Designing a minibinder for Geothrix ribonuclease P protein

The target is the protein component of ribonuclease P from Geothrix.

Target sequence: MDIRAWRRSEGAGPLLLVTSPRKTGGAVQRNRFRRQVRMAFLAGLQPILGGPWVVWVRPGRMAPPLGSIRFQDIESQLQQALRRLPALDTP

Starting binder sequence: QSPSLLEAIFNVLIRVYEELKREGLSVEERNRIVRREMRRIIRELKEEPGATSLNEKLKAEDGYSLEDVEDMAKTFDIYPF

Modelled complex:
């Protein structure tokens, strides 16, 4: 799973951008992926709450098909990524 | 430091998304509109001189072919928190 983040120039509060190309799985599997990512993002949101972050989550290019991705792996990767973002705000 | 082409596109779409939010549109309706806008932007980029190099730029910056980006424009979601 690939995660990118950047600061948006306008607006407030975090936004989650999820992409799941059709080649990565069927509609059911892609909907499950989006739902799992939303749940994992909400669980790891605390460090960036109120910040102007855009977080882009997508299946990894070399990752297994969406059907084999576990929620615990999604949550762990997102939690680690989100925890690092506030450190990028220090002068 | 310049954003990638896709990051720049998404920043434009996020501005549209926030305007639609201020107009009272639902998350679902906002996403439908910004997906349409992304498809329009990609179509316009394909029509520009040097469109052949667009595929190479996307691959170099994010590892996506143009076909991947066209599919992405139909399926992405933005969620507020």
């Amino acid at each position: 799973m690939d995660i990118r983040a950047w600061r948006r120039s306008e607006g407030a509060g975090p936004l989650l951008l999820v992409t799941s190309p059709r080649k990565t799985g069927g509609a059911v599997q892609r909907n499950r992926f989006r739902r799992q990512v939303r749940m994992a993002f909400l669980a790891g949101l605390q460090p960036i709450l109120g910040g102007p972050w855009v977080v882009w989550v997508r299946p990894g290019r070399m990752a297994p098909p969406l059907g084999s991705i576990r929620f615990q792996d999604i949550e762990s990767q997102l939690q680690q990524a989100l925890r690092r973002l506030p450190a990028l705000d220090t002068p | 430091q310049s954003p990638s082409l896709l990051e720049a596109i998404f920043n434009v779409l996020i501005r549209v998304y926030e305007e639609l939010k201020r107009e009272g549109l639902s998350v679902e309706e906002r996403n439908r509109i910004v997906r349409r806008e992304m498809r329009r932007i990609i179509r316009e980029l394909k029509e520009e001189p040097g469109a052949t190099s667009l595929n190479e730029k996307l691959k170099a910056e994010d590892g996506y072919s143009l076909e991947d980006v066209e599919d992405m424009a139909k399926t992405f979601d933005i969620y507020p928190f």

All structures and effects on binding here are computed rather than measured, and reflect how a structure prediction model scores the interface.

Step 1. The starting design is the first baseline. Its Leu6 rests on target Trp56, and its Phe10 lies against target Trp6, Leu17 and Trp56. What do L6F and F10Y do together? Prediction: The pair is expected to weaken binding greatly and is dropped. Both new rings keep the old partners, but binder Tyr64 and Met72 lose contact with target Trp56. The added bulk may disturb the packing around that tryptophan, though this step cannot separate the substitutions.

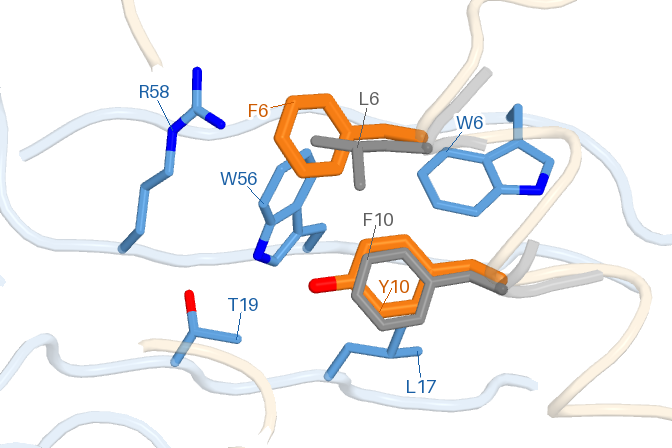
L6F and F10Y near target Trp6, Leu17 and Trp56, with old side chains gray, new ones orange and target residues blue. Each close-up shows one of several predicted models, with close polar atoms joined by dashes; the text follows the consensus of the predictions, so the two can differ.

Step 2. What happens when L6F alone replaces the binder leucine beside target Trp56? Prediction: The variant is inferior by the score, so Leu6 stays. Phe6 still meets the tryptophan, but binder Tyr64 loses both its packing there and its hydrogen bond to target Arg58. A rigid ring probably fits this spot poorly. The larger loss in step 1 suggests that F10Y adds a cost, at least alongside L6F.

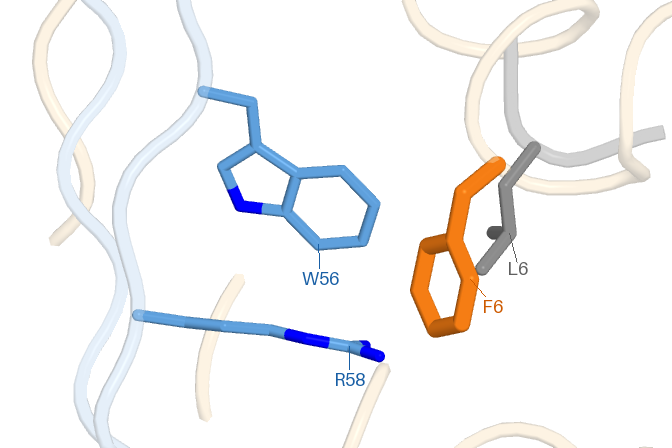
L6F beside target Trp56 and Arg58.

Step 3. The binder's last residue, Phe81, nestles among target Leu16, Phe41, Leu42 and Leu45 and shares a backbone hydrogen bond with target Pro14. How does F81L fare? Prediction: It is predicted to weaken binding, and Phe81 is retained. Leu81 touches only target Pro14 and Leu45, and the backbone bond is gone. Leucine is hydrophobic too, but seems too small to span this patch.

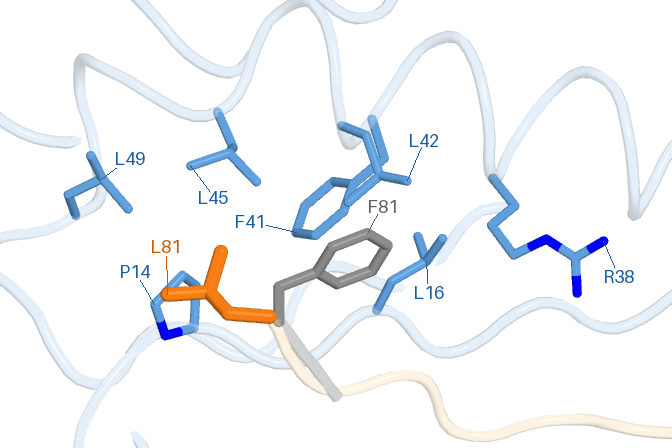
F81L with target Pro14, Leu16, Phe41, Leu42 and Leu45.

Step 4. In the binder's first helix, Ile14 sits against target Leu15 and Val54. What follows from I14P? Prediction: Modelled binding weakens sharply, and the baseline stands. Pro14 touches target Arg8 and Val54 but leaves Leu15, while binder Phe10 loses target Leu17. Proline lacks the amide hydrogen that helical bonding needs, so it may distort the helix that presents these hydrophobic side chains.

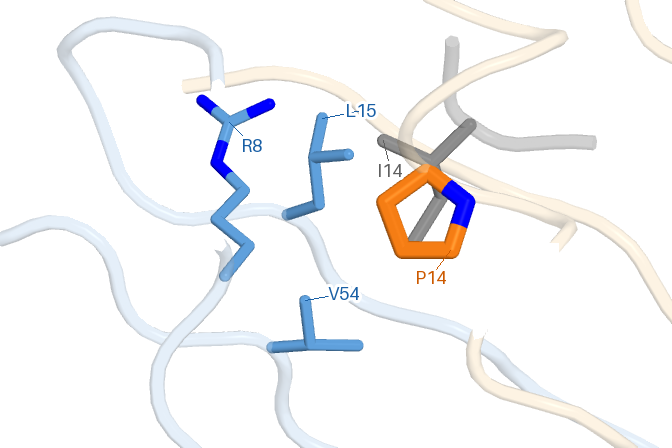
I14P near target Arg8, Leu15 and Val54.

Step 5. F10D replaces the binder ring that contacts target Trp6, Leu17 and Trp56. Which way does the score move? Prediction: The design is inferior by the score and is set aside. Asp10 stays in touch with the same residues, and binder Phe76 and Ile78 pick up contacts with target Trp56 and Leu17, respectively. A carboxylate is probably costly to shield from water on such a nonpolar surface.

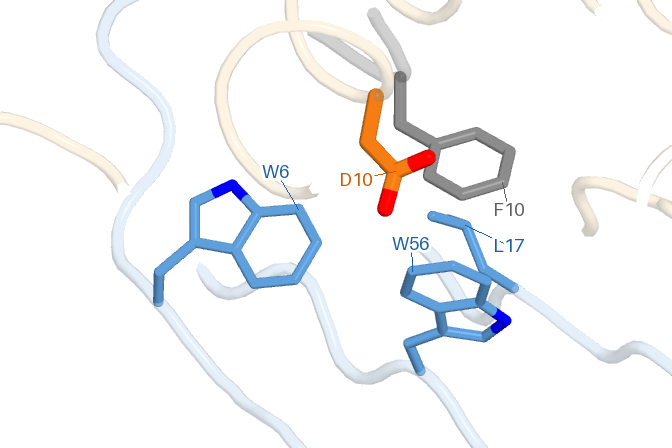
F10D against target Trp6, Leu17 and Trp56.

Step 6. Binder Asn11, in the first helix, leans on target Trp6 and hydrogen bonds to it. What does N11D do? Prediction: Computed binding is essentially unchanged, and the baseline keeps Asn11. Asp11 bonds instead to the side chain and backbone of target Ser9. One polar attachment appears to make up for the other.

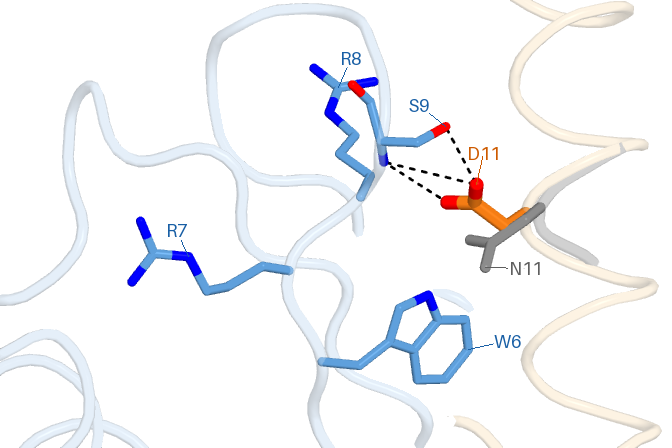
N11D alongside target Trp6, Arg7, Arg8 and Ser9.

Step 7. Farther along that helix, binder Glu18 forms a salt bridge with target Arg8. What is the effect of E18K? Prediction: Binding is expected to weaken, so Glu18 remains. Lys18 puts a positive charge near the arginine, with no contact changes elsewhere. Trading attraction for repulsion is the likely cause.

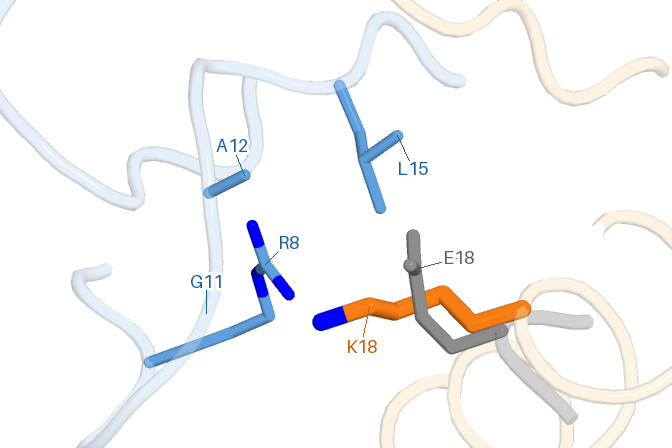
E18K near target Arg8, Gly11 and Leu15.

Step 8. Asp68, in the binder's fourth helix, makes a salt bridge with target Lys23. How does D68K compare with the baseline? Prediction: It is far inferior by the score and is discarded. Lys68 now faces a like charge, and binder Asp71 loses its salt bridge and hydrogen bond to target Arg22, along with its contact with target Pro21. The repulsion may unseat this helix from the target's basic patch.

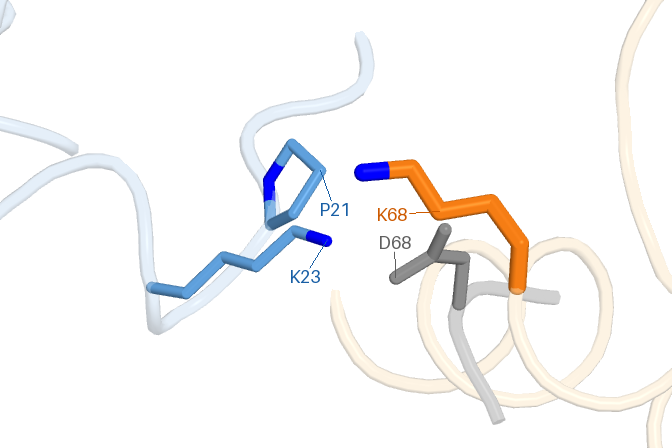
D68K beside target Pro21 and Lys23.

Step 9. Binder Phe10 covers target Trp6, Leu17 and Trp56, while Phe76, in the binder's tail, covers target Leu17 and Thr19. What comes of F10Q with F76Q? Prediction: Together they are predicted to weaken binding, and neither is kept. Gln10 loses target Trp56, and Gln76 only grazes the target. Polar amides probably cover these strands less well than aromatic rings, although each substitution's share is unknown.

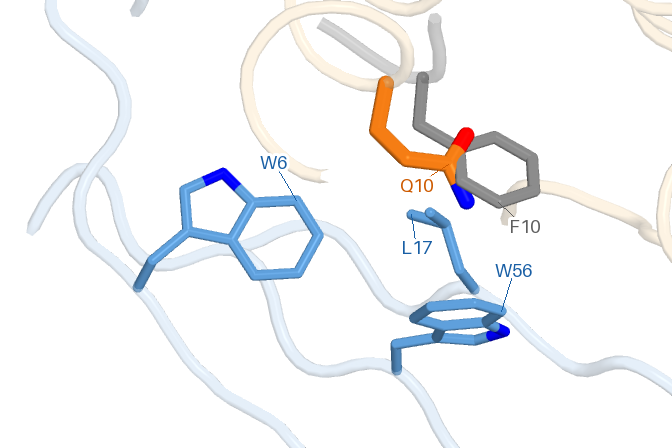
F10Q with target Trp6, Leu17 and Trp56.

Step 10. Gly63, in a binder loop, makes only glancing contact with target Arg61. Does G63N change anything? Prediction: The variant is about level by the score, and Gly63 stays. Asn63 is just as loosely engaged. Binder Asp68 gains packing against target Lys23 as binder Tyr64 loses its hydrogen bond to target Arg58, shifts that may offset each other.

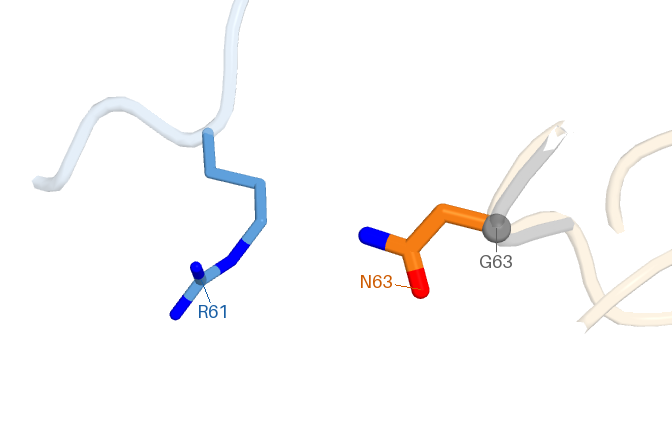
G63N near target Arg61.

Step 11. Binder Ile14 contacts target Leu15 and Val54, and binder Phe81 occupies the patch of target Leu16, Phe41, Leu42 and Leu45. How do I14L and F81M perform together? Prediction: They weaken modelled binding, leaving the baseline as it is. Leu14 exchanges target Leu15 for Arg8. Met81 touches only target Pro14 and Leu45 and loses the backbone bond to Pro14. The resemblance to F81L suggests that the ring matters, but I14L may also contribute.

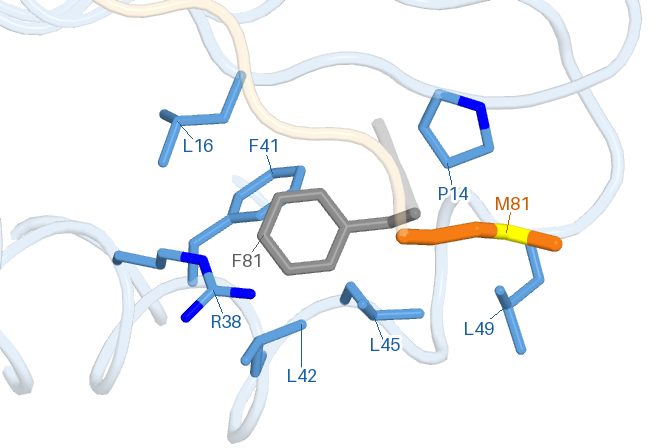
F81M with target Pro14, Leu16, Phe41, Leu42 and Leu45.

Step 12. Glu7, in the binder's first helix, forms a salt bridge with target Arg4 and lies against target Trp6. What does E7Q bring? Prediction: It is predicted to strengthen binding and becomes part of the baseline. Gln7 keeps the tryptophan contact without the salt bridge. Binder Tyr64 trades its hydrogen bond to target Arg58 for one to Thr19 and gains target Pro21, while binder Met72 reaches target Ser20. This repacking may outweigh the losses, but the contacts give no clear explanation.

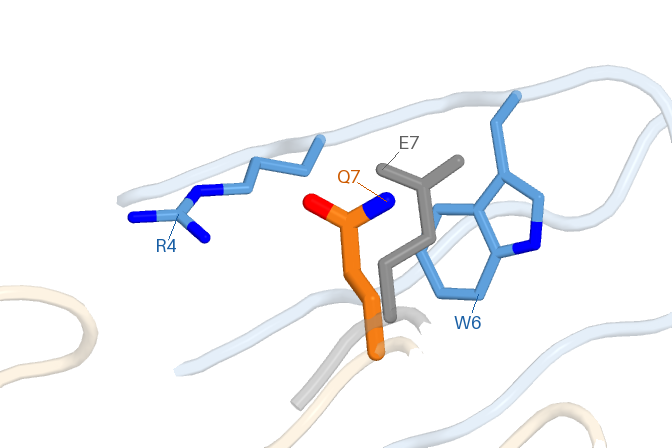
E7Q beside target Arg4 and Trp6.

Step 13. In the new baseline, the backbone of binder Glu61, in the third helix, hydrogen bonds to target Arg4, and binder Pro80 skims target Pro14 and Leu15. What do E61Q and P80Q do? Prediction: The combination is inferior by the score and is not carried forward. Gln80 settles against target Leu15, but Gln61 loses the hydrogen bond. Removing a negative charge near target arginines could be responsible, as could loosening the tail by removing its proline.

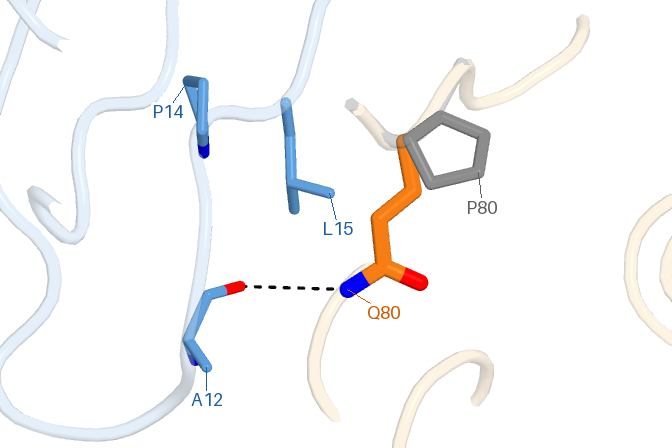
P80Q near target Ala12, Pro14 and Leu15.

Step 14. Binder Leu6 touches target Trp56. Binder Tyr79 pairs its backbone with target Leu16 and rests on Leu16, Val18 and Arg38. What is the result of L6M with Y79Q? Prediction: The design is superior by the score, and both substitutions join E7Q in the baseline. Met6 stays on the tryptophan. Gln79 gives up target Val18, keeps its Leu16 contacts and hydrogen bonds to target Arg38, while binder Ser4 gains a bond to target Arg4. Flexible methionine may fit where phenylalanine does not, and the amide may suit the arginine, but neither is tested alone.

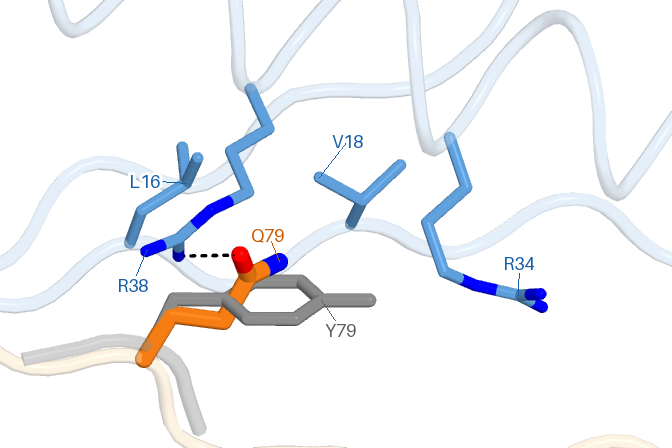
Y79Q with target Leu16, Val18, Arg34 and Arg38.

Step 15. Binder loop residue Tyr64 now hydrogen bonds to target Thr19 and lies against Thr19, Pro21, Trp56 and Arg58. Binder Phe76 meets target Leu17 and Thr19. How do Y64D and F76Q fare? Prediction: Binding is computed to weaken, so both rings stay. Asp64 forms a salt bridge with target Arg58 but loses the tyrosine's other partners, and Gln76 makes only faint contact. The new charge pair apparently cannot repay the lost aromatic packing.

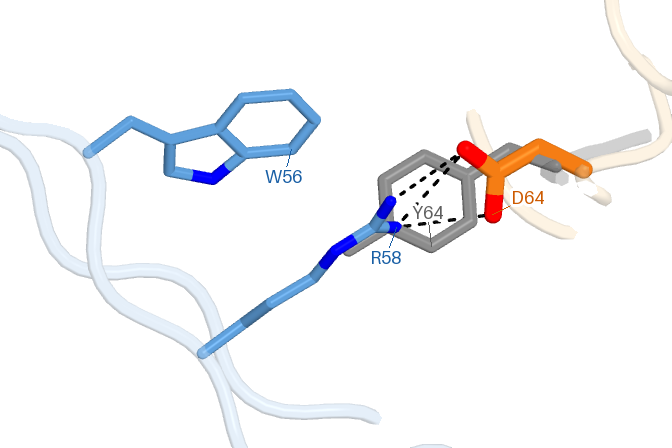
Y64D near target Trp56 and Arg58, with the old binder laid onto the new pose.

Step 16. In the binder's tail, Ile78 contacts target Leu15 and Leu17, and Gln79 bonds to target Leu16 and Arg38. What happens with I78L and Q79K? Prediction: The variant is inferior by the score, and the baseline holds. Leu78 hardly reaches the target strand. Lys79 keeps the backbone bond but brings a positive charge close to target Arg38. Looser packing and repulsion are both plausible causes.

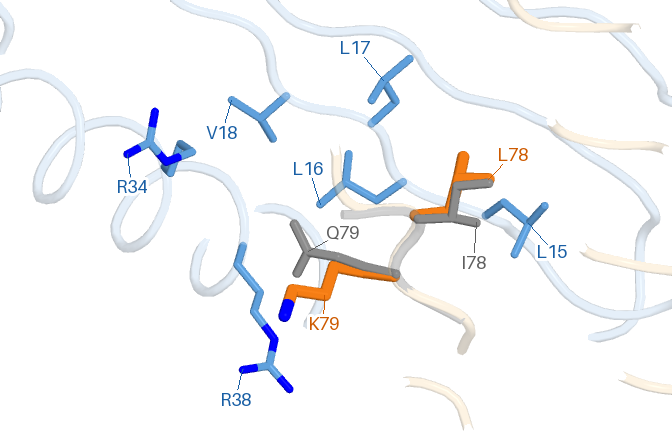
I78L and Q79K with target Leu15, Leu16, Leu17 and Arg38.

Step 17. Binder Phe10 lies on target Trp6, Leu17 and Trp56, and Lys74, in the binder's fourth helix, sits near the like charge of target Arg22. What do F10D and K74R do together? Prediction: They are expected to weaken binding severely, and neither is adopted. Asp10 loses target Trp56, and Arg74 leaves the like charges close. Step 5 points to F10D as a contributor, while the larger loss here could reflect K74R or the changed baseline.

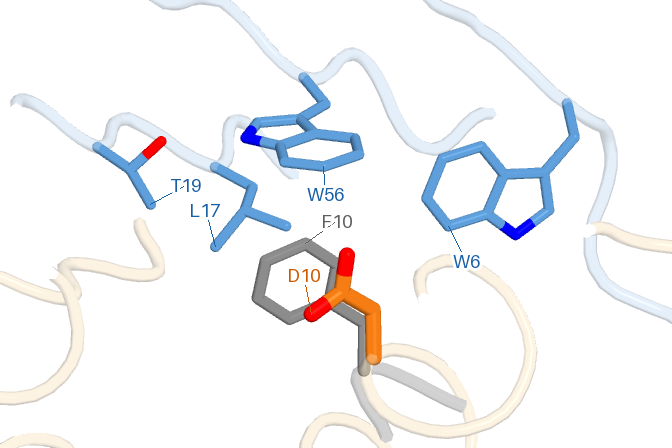
F10D near target Trp6, Leu17, Thr19 and Trp56.

Step 18. In the current baseline, the backbone of binder Gly63 hydrogen bonds to target Lys23. What is the effect of G63F? Prediction: The design is far inferior by the score, and Gly63 is kept. The variant cannot be placed reliably on the target, so contacts cannot explain the result. Since asparagine is tolerated in step 10, on an earlier baseline, the loop may need a small residue or a backbone shape that glycine and asparagine adopt more easily.

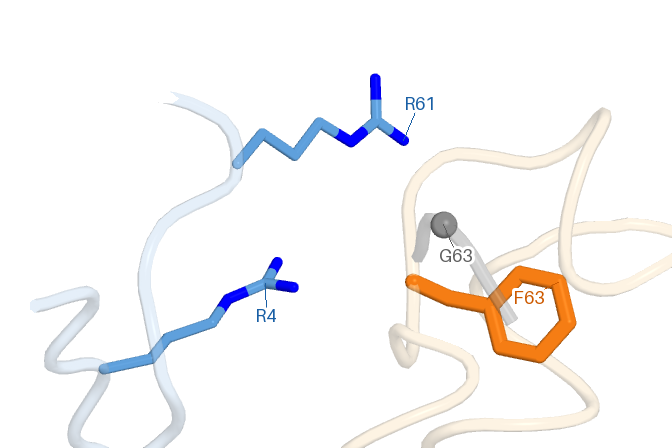
G63F near target Arg4 and Arg61, with the variant laid onto the earlier design's pose.

The best design overall comes from step 14 and carries L6M, E7Q and Y79Q. It is far superior to the start by the score, and its interface is predicted with confidence.

Final binder sequence: QSPSLMQAIFNVLIRVYEELKREGLSVEERNRIVRREMRRIIRELKEEPGATSLNEKLKAEDGYSLEDVEDMAKTFDIQPF

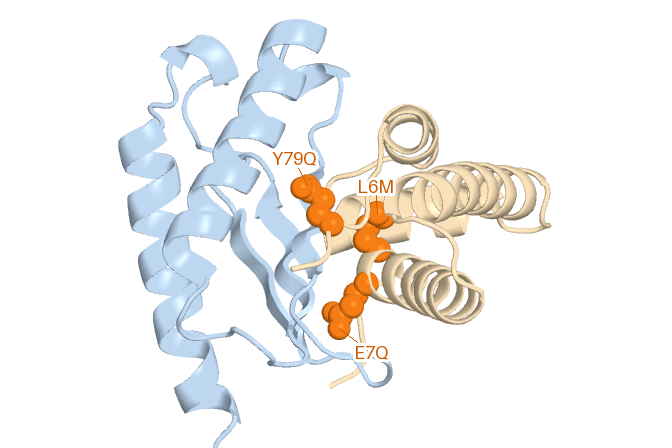
The whole final complex, with the target pale blue, the binder pale orange and the side chains that differ from the start as orange spheres.

The predictions favor a binder that covers target Trp6, Leu15, Leu17, Val54 and Trp56 with well-fitted hydrophobic side chains: Phe10, Ile14 and methionine or leucine at position 6, probably supported by Tyr64, Phe76 and Ile78. They also favor a tail that pairs with the target's backbone and sets Phe81 against target Leu16, Phe41, Leu42 and Leu45.

Around these patches, the predictions favor acidic binder residues at positions 18 and 68, facing target Arg8 and Lys23. Neutral glutamine is preferred at binder position 7 and, in company with Met6, at position 79. The changes they disfavor are new positive charges opposite the target's basic residues, proline within the first helix, phenylalanine at binder position 6 or 63, and loss of the rings at positions 10 and 81.